# Reading mutations in a minibinder for an MqsA family antitoxin

The target is a type II toxin-antitoxin system antitoxin of the MqsA family, from Thermophilibacter provencensis, or possibly one domain of it.

Target sequence: MFCPECGAELRETCETMREAYRGEEFFIEGIRHNQCDSCGEYMIDINDEVELTRRIHEEYARRHDLLSPAEIRSIRTSLGVSQKQFEVMLGVSSPTVSRWETGYMQQTLMADNLMRLVGQVPGAATLLMRRASVTPRKTPVIDFPPGPGASPAREA

The site combines an exposed strand edge with neighboring loops and helices. A 74-residue minibinder meets it mainly through its second and third strands and first helix.

Starting binder: MIEFKLNKPGKYYLRFEKNKLYFKRGKSELDEKARLVLVDLAILYKGMSPEESVESFKKSAEEVLKDFGFEIIE

Here is the predicted structure of the unmutated complex.
Amino acid sequence: MFCPECGAELRETCETMREAYRGEEFFIEGIRHNQCDSCGEYMIDINDEVELTRRIHEEYARRHDLLSPAEIRSIRTSLGVSQKQFEVMLGVSSPTVSRWETGYMQQTLMADNLMRLVGQVPGAATLLMRRASVTPRKTPVIDFPPGPGASPAREA
Amino acid sequence: MIEFKLNKPGKYYLRFEKNKLYFKRGKSELDEKARLVLVDLAILYKGMSPEESVESFKKSAEEVLKDFGFEIIE
């Protein structure tokens, strides 16, 4: 396989990749790619590129204390609502919730704060459901912390 | 091979080789819009049956790229 920019032969590797994202640097291990040692670019299977992106988003979320895709899914399923219903409640377009829950897109801090309130503050979800005319498809299950300062319980 | 760009310097490449779809960016940093379109293209490619033609995928991929506002380079 040859680099389309410089014509040099590409080297298949899983060496750590250095990626810039939102003004920060990320070092992602174990992603298969075809490296051009002449110009520094790479050629990558599109599924491996999507995984690279998901891992960048995961690390970014960890650095910035954002909800993980699994945590977002847990909040939504505890409310008994579909992804589309959750989008209507939060005021975001389709297919935004699917993109968050798969790690394909990183949520804004504003959306992150809203989801935390919805999952932890009694009555917040009901307010948004009523405002959006959303009826849960399943009976909501919302875990409350045992007392002030306790971590919220979360099911996998 | 499909070459495409946004309004920025540089170009992006999609290449079929040995039944795999490869991506290469030019010298430009990969932005958020490009990351999202690649996700959509990966989903489109994954949904193809093994017997669907590369030409059928190319046509669909060009539509997705144009819908995102990318320009196809000939």
């Amino acid at each position: 396989m040859f680099c389309p920019e410089c014509g040099a032969e590409l080297r298949e590797t899983c060496e750590t990749m250095r990626e810039a994202y939102r003004g920060e640097e990320f070092f992602i291990e174990g992603i298969r790619h075809n490296q051009c040692d002449s110009c520094g670019e790479y050629m990558i299977d599109i599924n491996d590129e999507v995984e690279l992106t998901r891992r960048i988003h995961e690390e970014y979320a960890r650095r910035h204390d954002l909800l993980s895709p699994a945590e977002i899914r847990s909040i939504r399923t505890s409310l008994g609502v579909s992804q589309k219903q959750f989008e209507v409640m939060l005021g975001v377009s389709s297919p935004t919730v699917s993109r968050w829950e798969t790690g394909y897109m990183q949520q804004t801090l504003m959306a992150d704060n809203l989801m935390r309130l919805v999952g932890q503050v009694p009555g917040a979800a009901t307010l948004l459901m009523r405002r959006a005319s959303v009826t849960p498809r399943k009976t909501p299950v919302i875990d409350f912390p045992p007392g002030p300062g306790a971590s919220p319980a979360r099911e996998a | 091979m499909i070459e495409f760009k946004l309004n920025k310097p540089g170009k992006y490449y999609l290449r079929f080789e040995k039944n795999k779809l490869y991506f290469k960016r030019g010298k430009s940093e990969l932005d958020e819009k490009a990351r999202l379109v690649l996700v959509d293209l990966a989903i489109l490619y994954k949904g193809m049956s093994p017997e669907e033609s590369v030409e059928s995928f190319k046509k669909s991929a060009e539509e997705v790229l144009k819908d995102f506002g990318f320009e196809i380079i000939e």

All structures and binding effects here are computed, and none has been measured experimentally. Each mutant is made from, and compared with, the baseline, meaning the best design so far. Mutations are always in the binder.

## Glu17 to Met and Leu38 to Gln

Glu17, on the second strand, packs against target Met1. Leu38, in the first helix, grazes target Ile46, Glu49 and Val50. What follows from Glu17 to Met with Leu38 to Gln?

Result: The pair is predicted to weaken binding greatly, and no reliable bound arrangement emerges. A polar glutamine may suit the partly hydrophobic surroundings poorly, but the two effects cannot be separated.

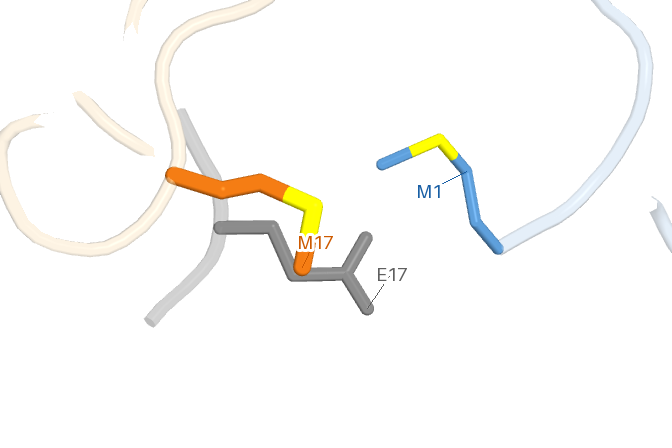
Glu17 to Met beside target Met1, with the old side chain gray, the new one orange and target residues blue. These views use one predicted model apiece and draw its polar contacts as dashes; the text counts only contacts that most of the models share.

## Asp40 to Phe

Asp40, in the first helix, forms a salt bridge with target Arg99. How does Asp40 to Phe fare?

Result: This is a far poorer predicted binder, with no dependable placement on the target. Losing the charge pair, adding a bulky ring, or both could be responsible.

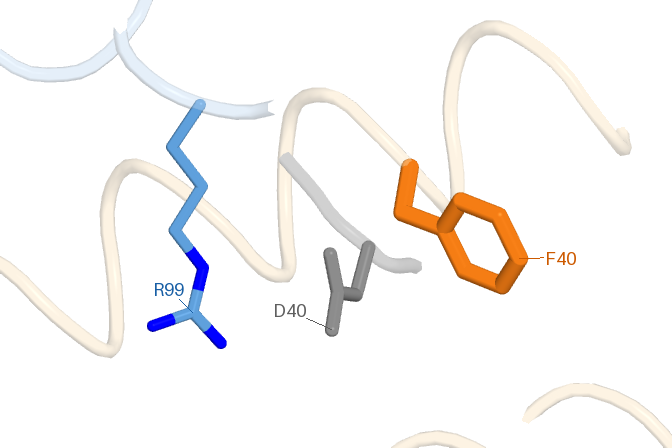
Asp40 to Phe near target Arg99.

## Tyr45 to Phe

Tyr45, in the first helix, has no consistent target contact. What does removing its hydroxyl through Tyr45 to Phe do?

Result: The modelled interaction gets stronger, and Phe45 joins the baseline. It has no consistent contact either, although binder Arg25 now packs against target Tyr42. Any benefit is probably indirect, perhaps through the binder's own packing.

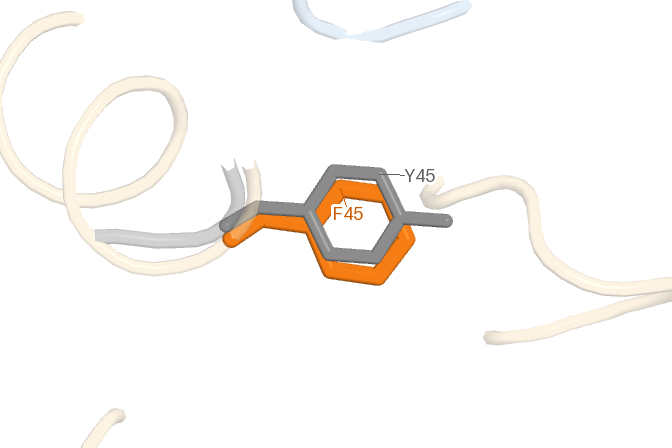
Tyr45 to Phe, with no target residue close enough to draw.

## Arg25 to Ser and Ile43 to Lys

Arg25, on the third strand, forms a salt bridge with target Glu19 and meets target Tyr42 through packing and hydrogen bonds, including one between backbones. Ile43, in the first helix, brushes target Tyr104. What comes of Arg25 to Ser with Ile43 to Lys?

Result: The combination is computed to be favorable, and both mutations are carried forward. Ser25 only skims target Glu41 and Tyr42, while Lys43 makes no lasting contact. These reduced contacts do not explain the gain, and neither mutation can be credited alone.

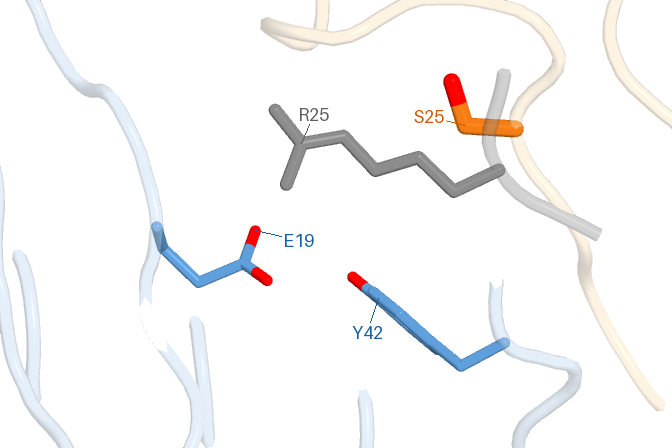
Arg25 to Ser with target Glu19 and Tyr42.

## Phe23 to Leu and Lys46 to Asn

Phe23, on the third strand, makes a backbone hydrogen bond with target Ile44 and packs against that residue and target Glu49. Lys46, in the first helix, has no regular target partner. How do Phe23 to Leu and Lys46 to Asn perform together?

Result: They are predicted to impair binding severely. Leu23 keeps the backbone bond and the Glu49 contact but stops packing on target Ile44, and Asn46 just reaches target Ile46. Binder Arg35 loses target Ala20 and Tyr21. Leucine may underfill the ring's space, though this pair cannot isolate that effect.

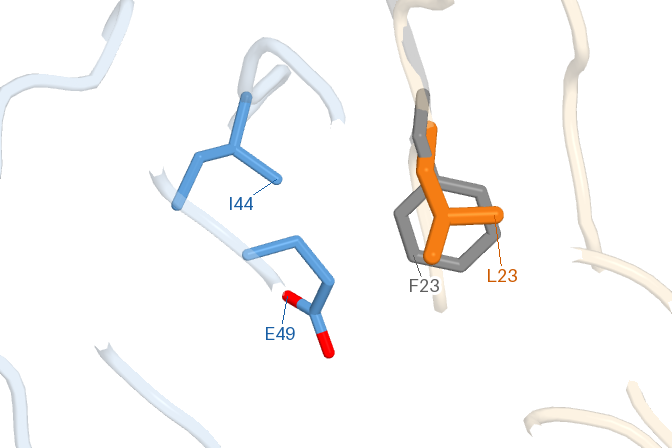
Phe23 to Leu with target Ile44 and Glu49.

## Leu21 to Asn and Glu32 to Leu

Leu21, on the third strand, packs against target Ile46 and pairs with its backbone. Glu32, in the first helix, rests on target Tyr21 and forms a salt bridge with target Arg22. What is expected from Leu21 to Asn with Glu32 to Leu?

Result: The modelled interaction gets much weaker, and no trustworthy complex is obtained. Both swaps plausibly mismatch the target, setting an amide against a hydrophobic side chain and a hydrocarbon against a charge. Their shares are unknown.

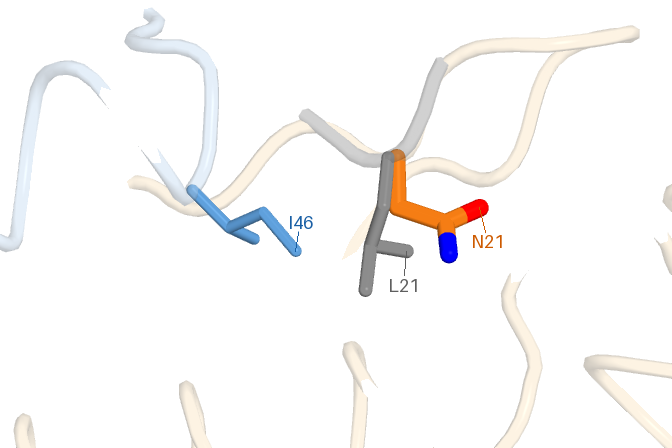
Leu21 to Asn beside target Ile46.

## Tyr22 to Ser

Tyr22, on the third strand, lies against target Met1, Met43, Ile44 and Asp45. What is the effect of Tyr22 to Ser?

Result: It is computed to be highly unfavorable. Ser22 makes only glancing contact with those residues and target Ile46, and binder Arg35 loses its hydrogen bond to the target's Ala20 backbone. Serine keeps a hydroxyl but lacks the broad ring that probably makes this position useful.

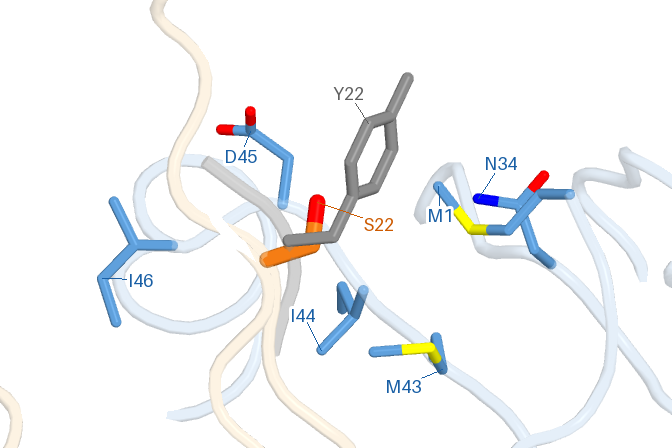
Tyr22 to Ser among target Met1, Asn34, Met43, Ile44, Asp45 and Ile46.

## Tyr22 to Ser and Phe68 to Tyr

Tyr22 covers the patch around target Met1 and Met43, while Phe68, in the second helix, lightly touches target Arg99. Where does Tyr22 to Ser with Phe68 to Tyr stand against the baseline?

Result: It is a poorer predicted binder, though the drop is smaller than with Ser22 alone. Ser22 again makes little contact. Tyr68 hydrogen-bonds to target Arg99, and binder Lys20 no longer sits near the like-charged target Arg32. Either difference might offset part of the lost packing.

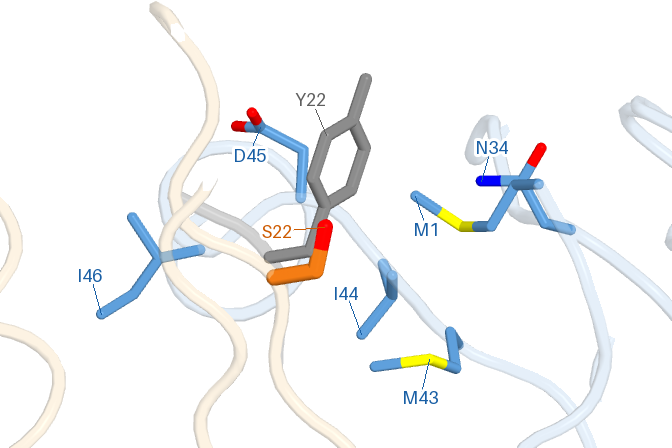
Tyr22 to Ser with target Met1, Asn34 and Met43 through Ile46.

## Phe23 to Leu

The Phe23 ring rests against target Ile44 and Glu49. What does Phe23 to Leu do by itself?

Result: Alone, it is predicted to weaken binding sharply. The backbone bond survives, but packing on target Ile44 disappears. Binder Arg35 also loses target Ala20 and Tyr21, and binder Leu38 loses target Ile46. Hydrophobicity seems insufficient here without the ring's size and shape.

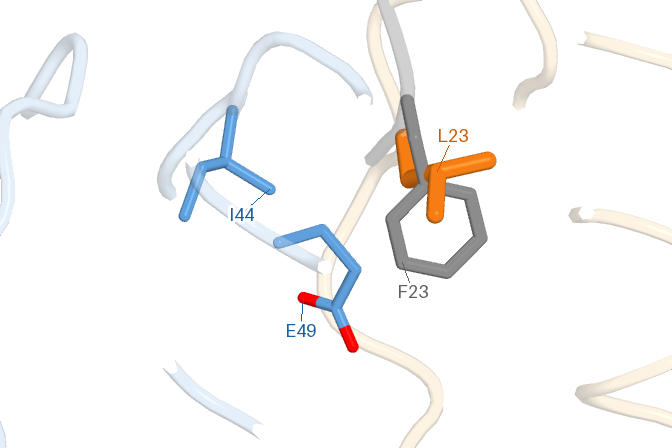
Phe23 to Leu beside target Ile44 and Glu49.

## Glu32 to Asp

Glu32 packs on target Tyr21 and pairs with target Arg22. How does the same charge on a shorter side chain, Glu32 to Asp, compare?

Result: The modelled interaction gets weaker. Asp32 retains both contacts and adds a hydrogen bond to target Tyr21. Binder Arg35 trades target Ala20 for a salt bridge with target Glu19, and binder Leu38 leaves target Ile46. Despite further gains at binder Tyr13 and Lys27, the shorter reach may seat the helix less well.

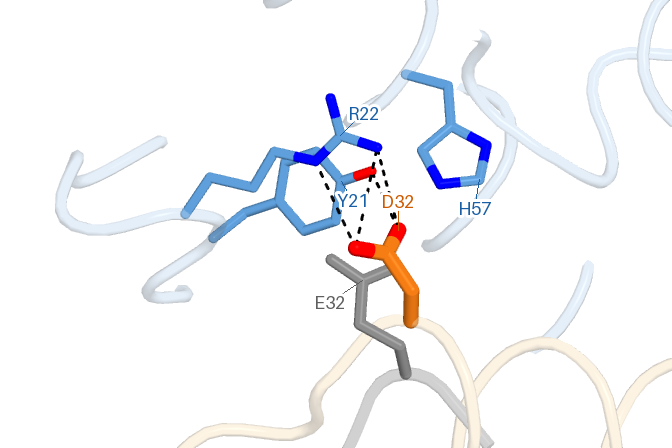
Glu32 to Asp with target Tyr21, Arg22 and His57.

## Tyr22 to Ser and Phe23 to Leu

These neighboring rings together contact target Met1, Met43, Ile44, Asp45 and Glu49. What happens when Tyr22 to Ser accompanies Phe23 to Leu?

Result: The double mutant is a much poorer predicted binder. Ser22 hardly engages, and Leu23 keeps its backbone bond but packs on target Ile46 instead. Binder Arg35 and Leu38 lose contacts too. As with each single mutant, strand pairing apparently cannot replace aromatic packing.

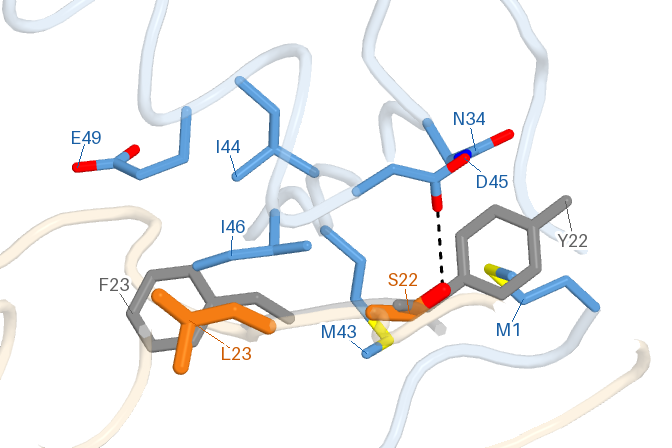
Tyr22 to Ser and Phe23 to Leu with target Met1, Asn34, Met43 through Ile46, and Glu49.

## Lys46 to Asn

Binder Lys46 has no persistent contact with the target. What does Lys46 to Asn do on its own?

Result: It is computed to be strongly unfavorable. Asn46 has no persistent contact either. Binder Arg35 exchanges target Ala20 and Tyr21 for target Glu49, binder Leu38 loses target Ile46, and binder Lys27 bonds to the target's Cys39 backbone. The cause is unclear, although asparagine's low helix propensity could disturb the helix.

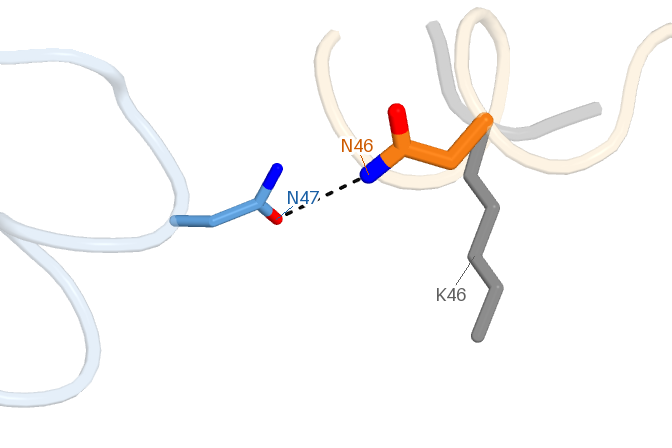
Lys46 to Asn near target Asn47.

## Arg15 to Tyr and Tyr22 to Asn

Arg15, on the second strand, hydrogen-bonds to the target's Phe2 backbone and packs on target Met43. Tyr22 spans target Met1 and Met43 through Asp45. How do Arg15 to Tyr and Tyr22 to Asn fare?

Result: Together they are predicted to impair binding heavily. Tyr15 packs on target Pro4 and Met43 without the hydrogen bond, and Asn22 retains only target Met43. This fits a need for a ring at position 22, but the Arg15 mutation may also contribute.

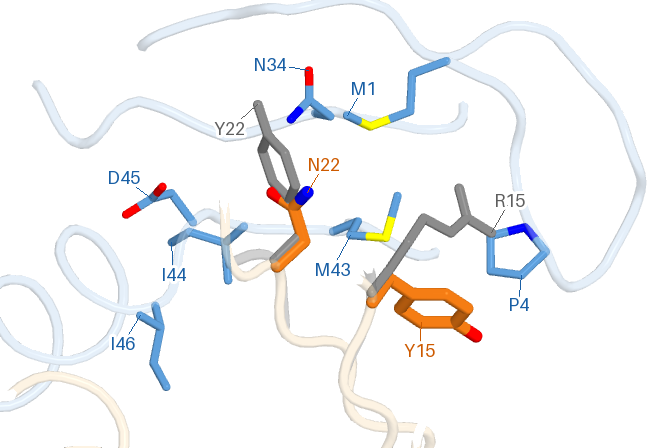
Arg15 to Tyr and Tyr22 to Asn with target Met1, Pro4, Asn34 and Met43 through Ile46.

## Gly10 to Ser

Gly10 sits in a loop with no stable target contact. What follows from Gly10 to Ser?

Result: The modelled interaction gets far weaker. Ser10 also stays clear of the target, yet binder Phe23 shifts from target Ile44 to Ile46, and binder Lys24 stops packing on target Pro4 and Met43. Binder Tyr13 and Arg15 gain some packing. The loop may need a backbone shape that glycine adopts most easily.

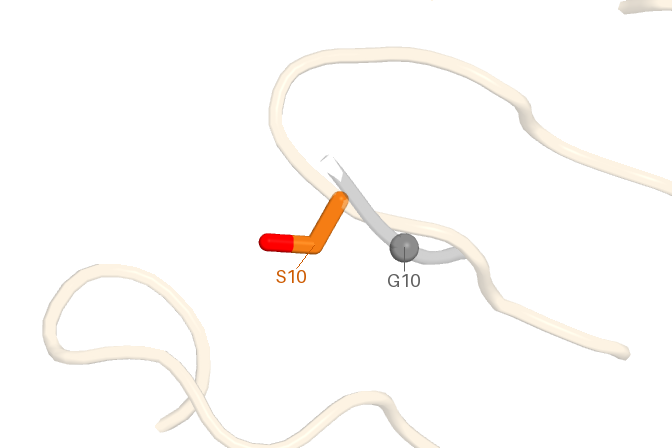
Gly10 to Ser, with no target residue near enough to show.

## Phe23 to Leu and Phe68 to Tyr

Phe23 packs on target Ile44 and Glu49, and Phe68 grazes target Arg99. What is the outcome of Phe23 to Leu with Phe68 to Tyr?

Result: This mutant is predicted to weaken binding substantially. Tyr68 again hydrogen-bonds to target Arg99, and binder Tyr13 and Leu38 gain packing. However, Leu23 no longer packs on target Ile44, and binder Arg35 loses target Ala20. The additions apparently cannot make up for the missing ring.

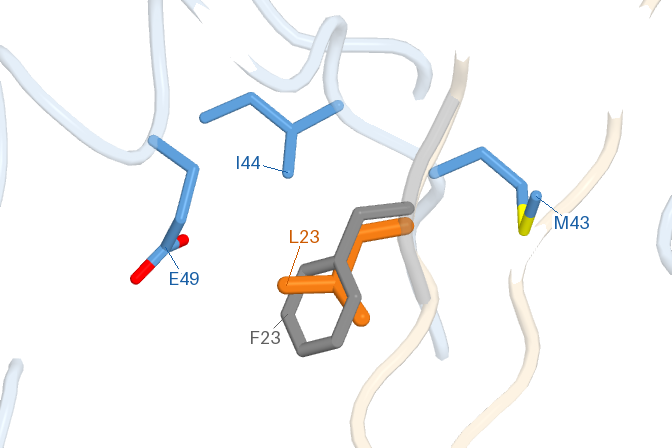
Phe23 to Leu with target Met43, Ile44 and Glu49.

## Glu32 to Ile and Val39 to Trp

Glu32 engages target Tyr21 and Arg22, while Val39, further along the first helix, packs on target Val50 and Tyr104. What do Glu32 to Ile and Val39 to Trp produce?

Result: The pair is computed to be very unfavorable. Trp39 keeps valine's contacts and adds target Ile46, but Ile32 loses both partners and merely brushes target Met105. Binder Glu29 and Arg35 also lose contacts around target Ala20 to Arg22. The missing charge, crowding by tryptophan, or both may displace the helix.

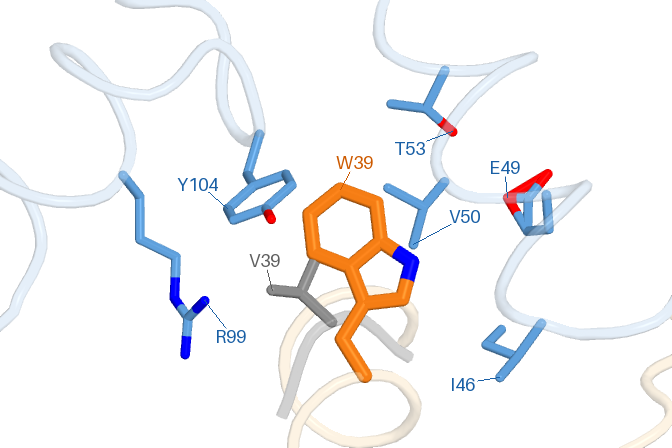
Val39 to Trp with target Ile46, Glu49, Val50, Thr53, Arg99 and Tyr104.

## The best design and what the target favors

The best design carries Tyr45 to Phe, Arg25 to Ser and Ile43 to Lys. It is a far better predicted binder than the start, with a confidently modelled interface.

Final binder: MIEFKLNKPGKYYLRFEKNKLYFKSGKSELDEKARLVLVDLAKLFKGMSPEESVESFKKSAEEVLKDFGFEIIE

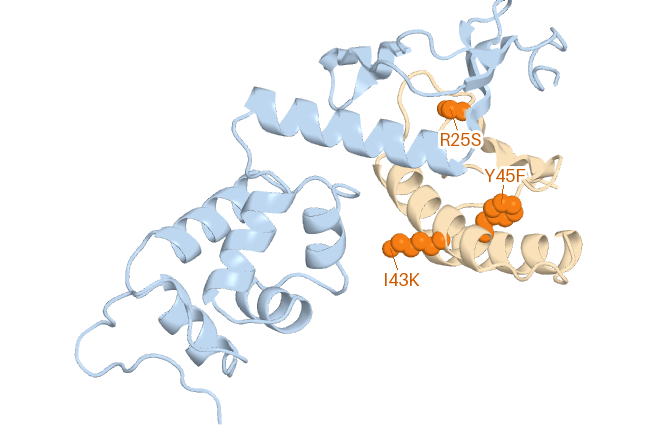
The final complex, with the target pale blue, the binder pale orange and side chains that differ from the start as orange spheres.

The predictions favor a binder strand that pairs with the backbone of target Ile44 and Ile46. On that strand, hydrophobic Leu21 meets target Ile46, and the rings of Tyr22 and Phe23 cover the patch formed by target Met1, Met43 and Ile44. Those rings have the clearest support. Nearby, binder Arg15 supplies a hydrogen bond to the target's Phe2 backbone, and binder Lys24 pairs with target Glu41.

On the binder helix, the predictions favor glutamate at position 32, facing target Tyr21 and Arg22. Binder Arg35 bonds to target Ala20 and Thr53, while hydrophobic Leu36, Leu38, Val39 and Ala42 pack against the neighboring surface, although none of these five was varied alone.

The models argue against smaller side chains at binder positions 22, 23 and 32, and against phenylalanine at 40, even though the Asp40 salt bridge is not among the final design's contacts. They also favor keeping binder Gly10 and Lys46, where substitutions carry large predicted costs despite the absence of steady target contact.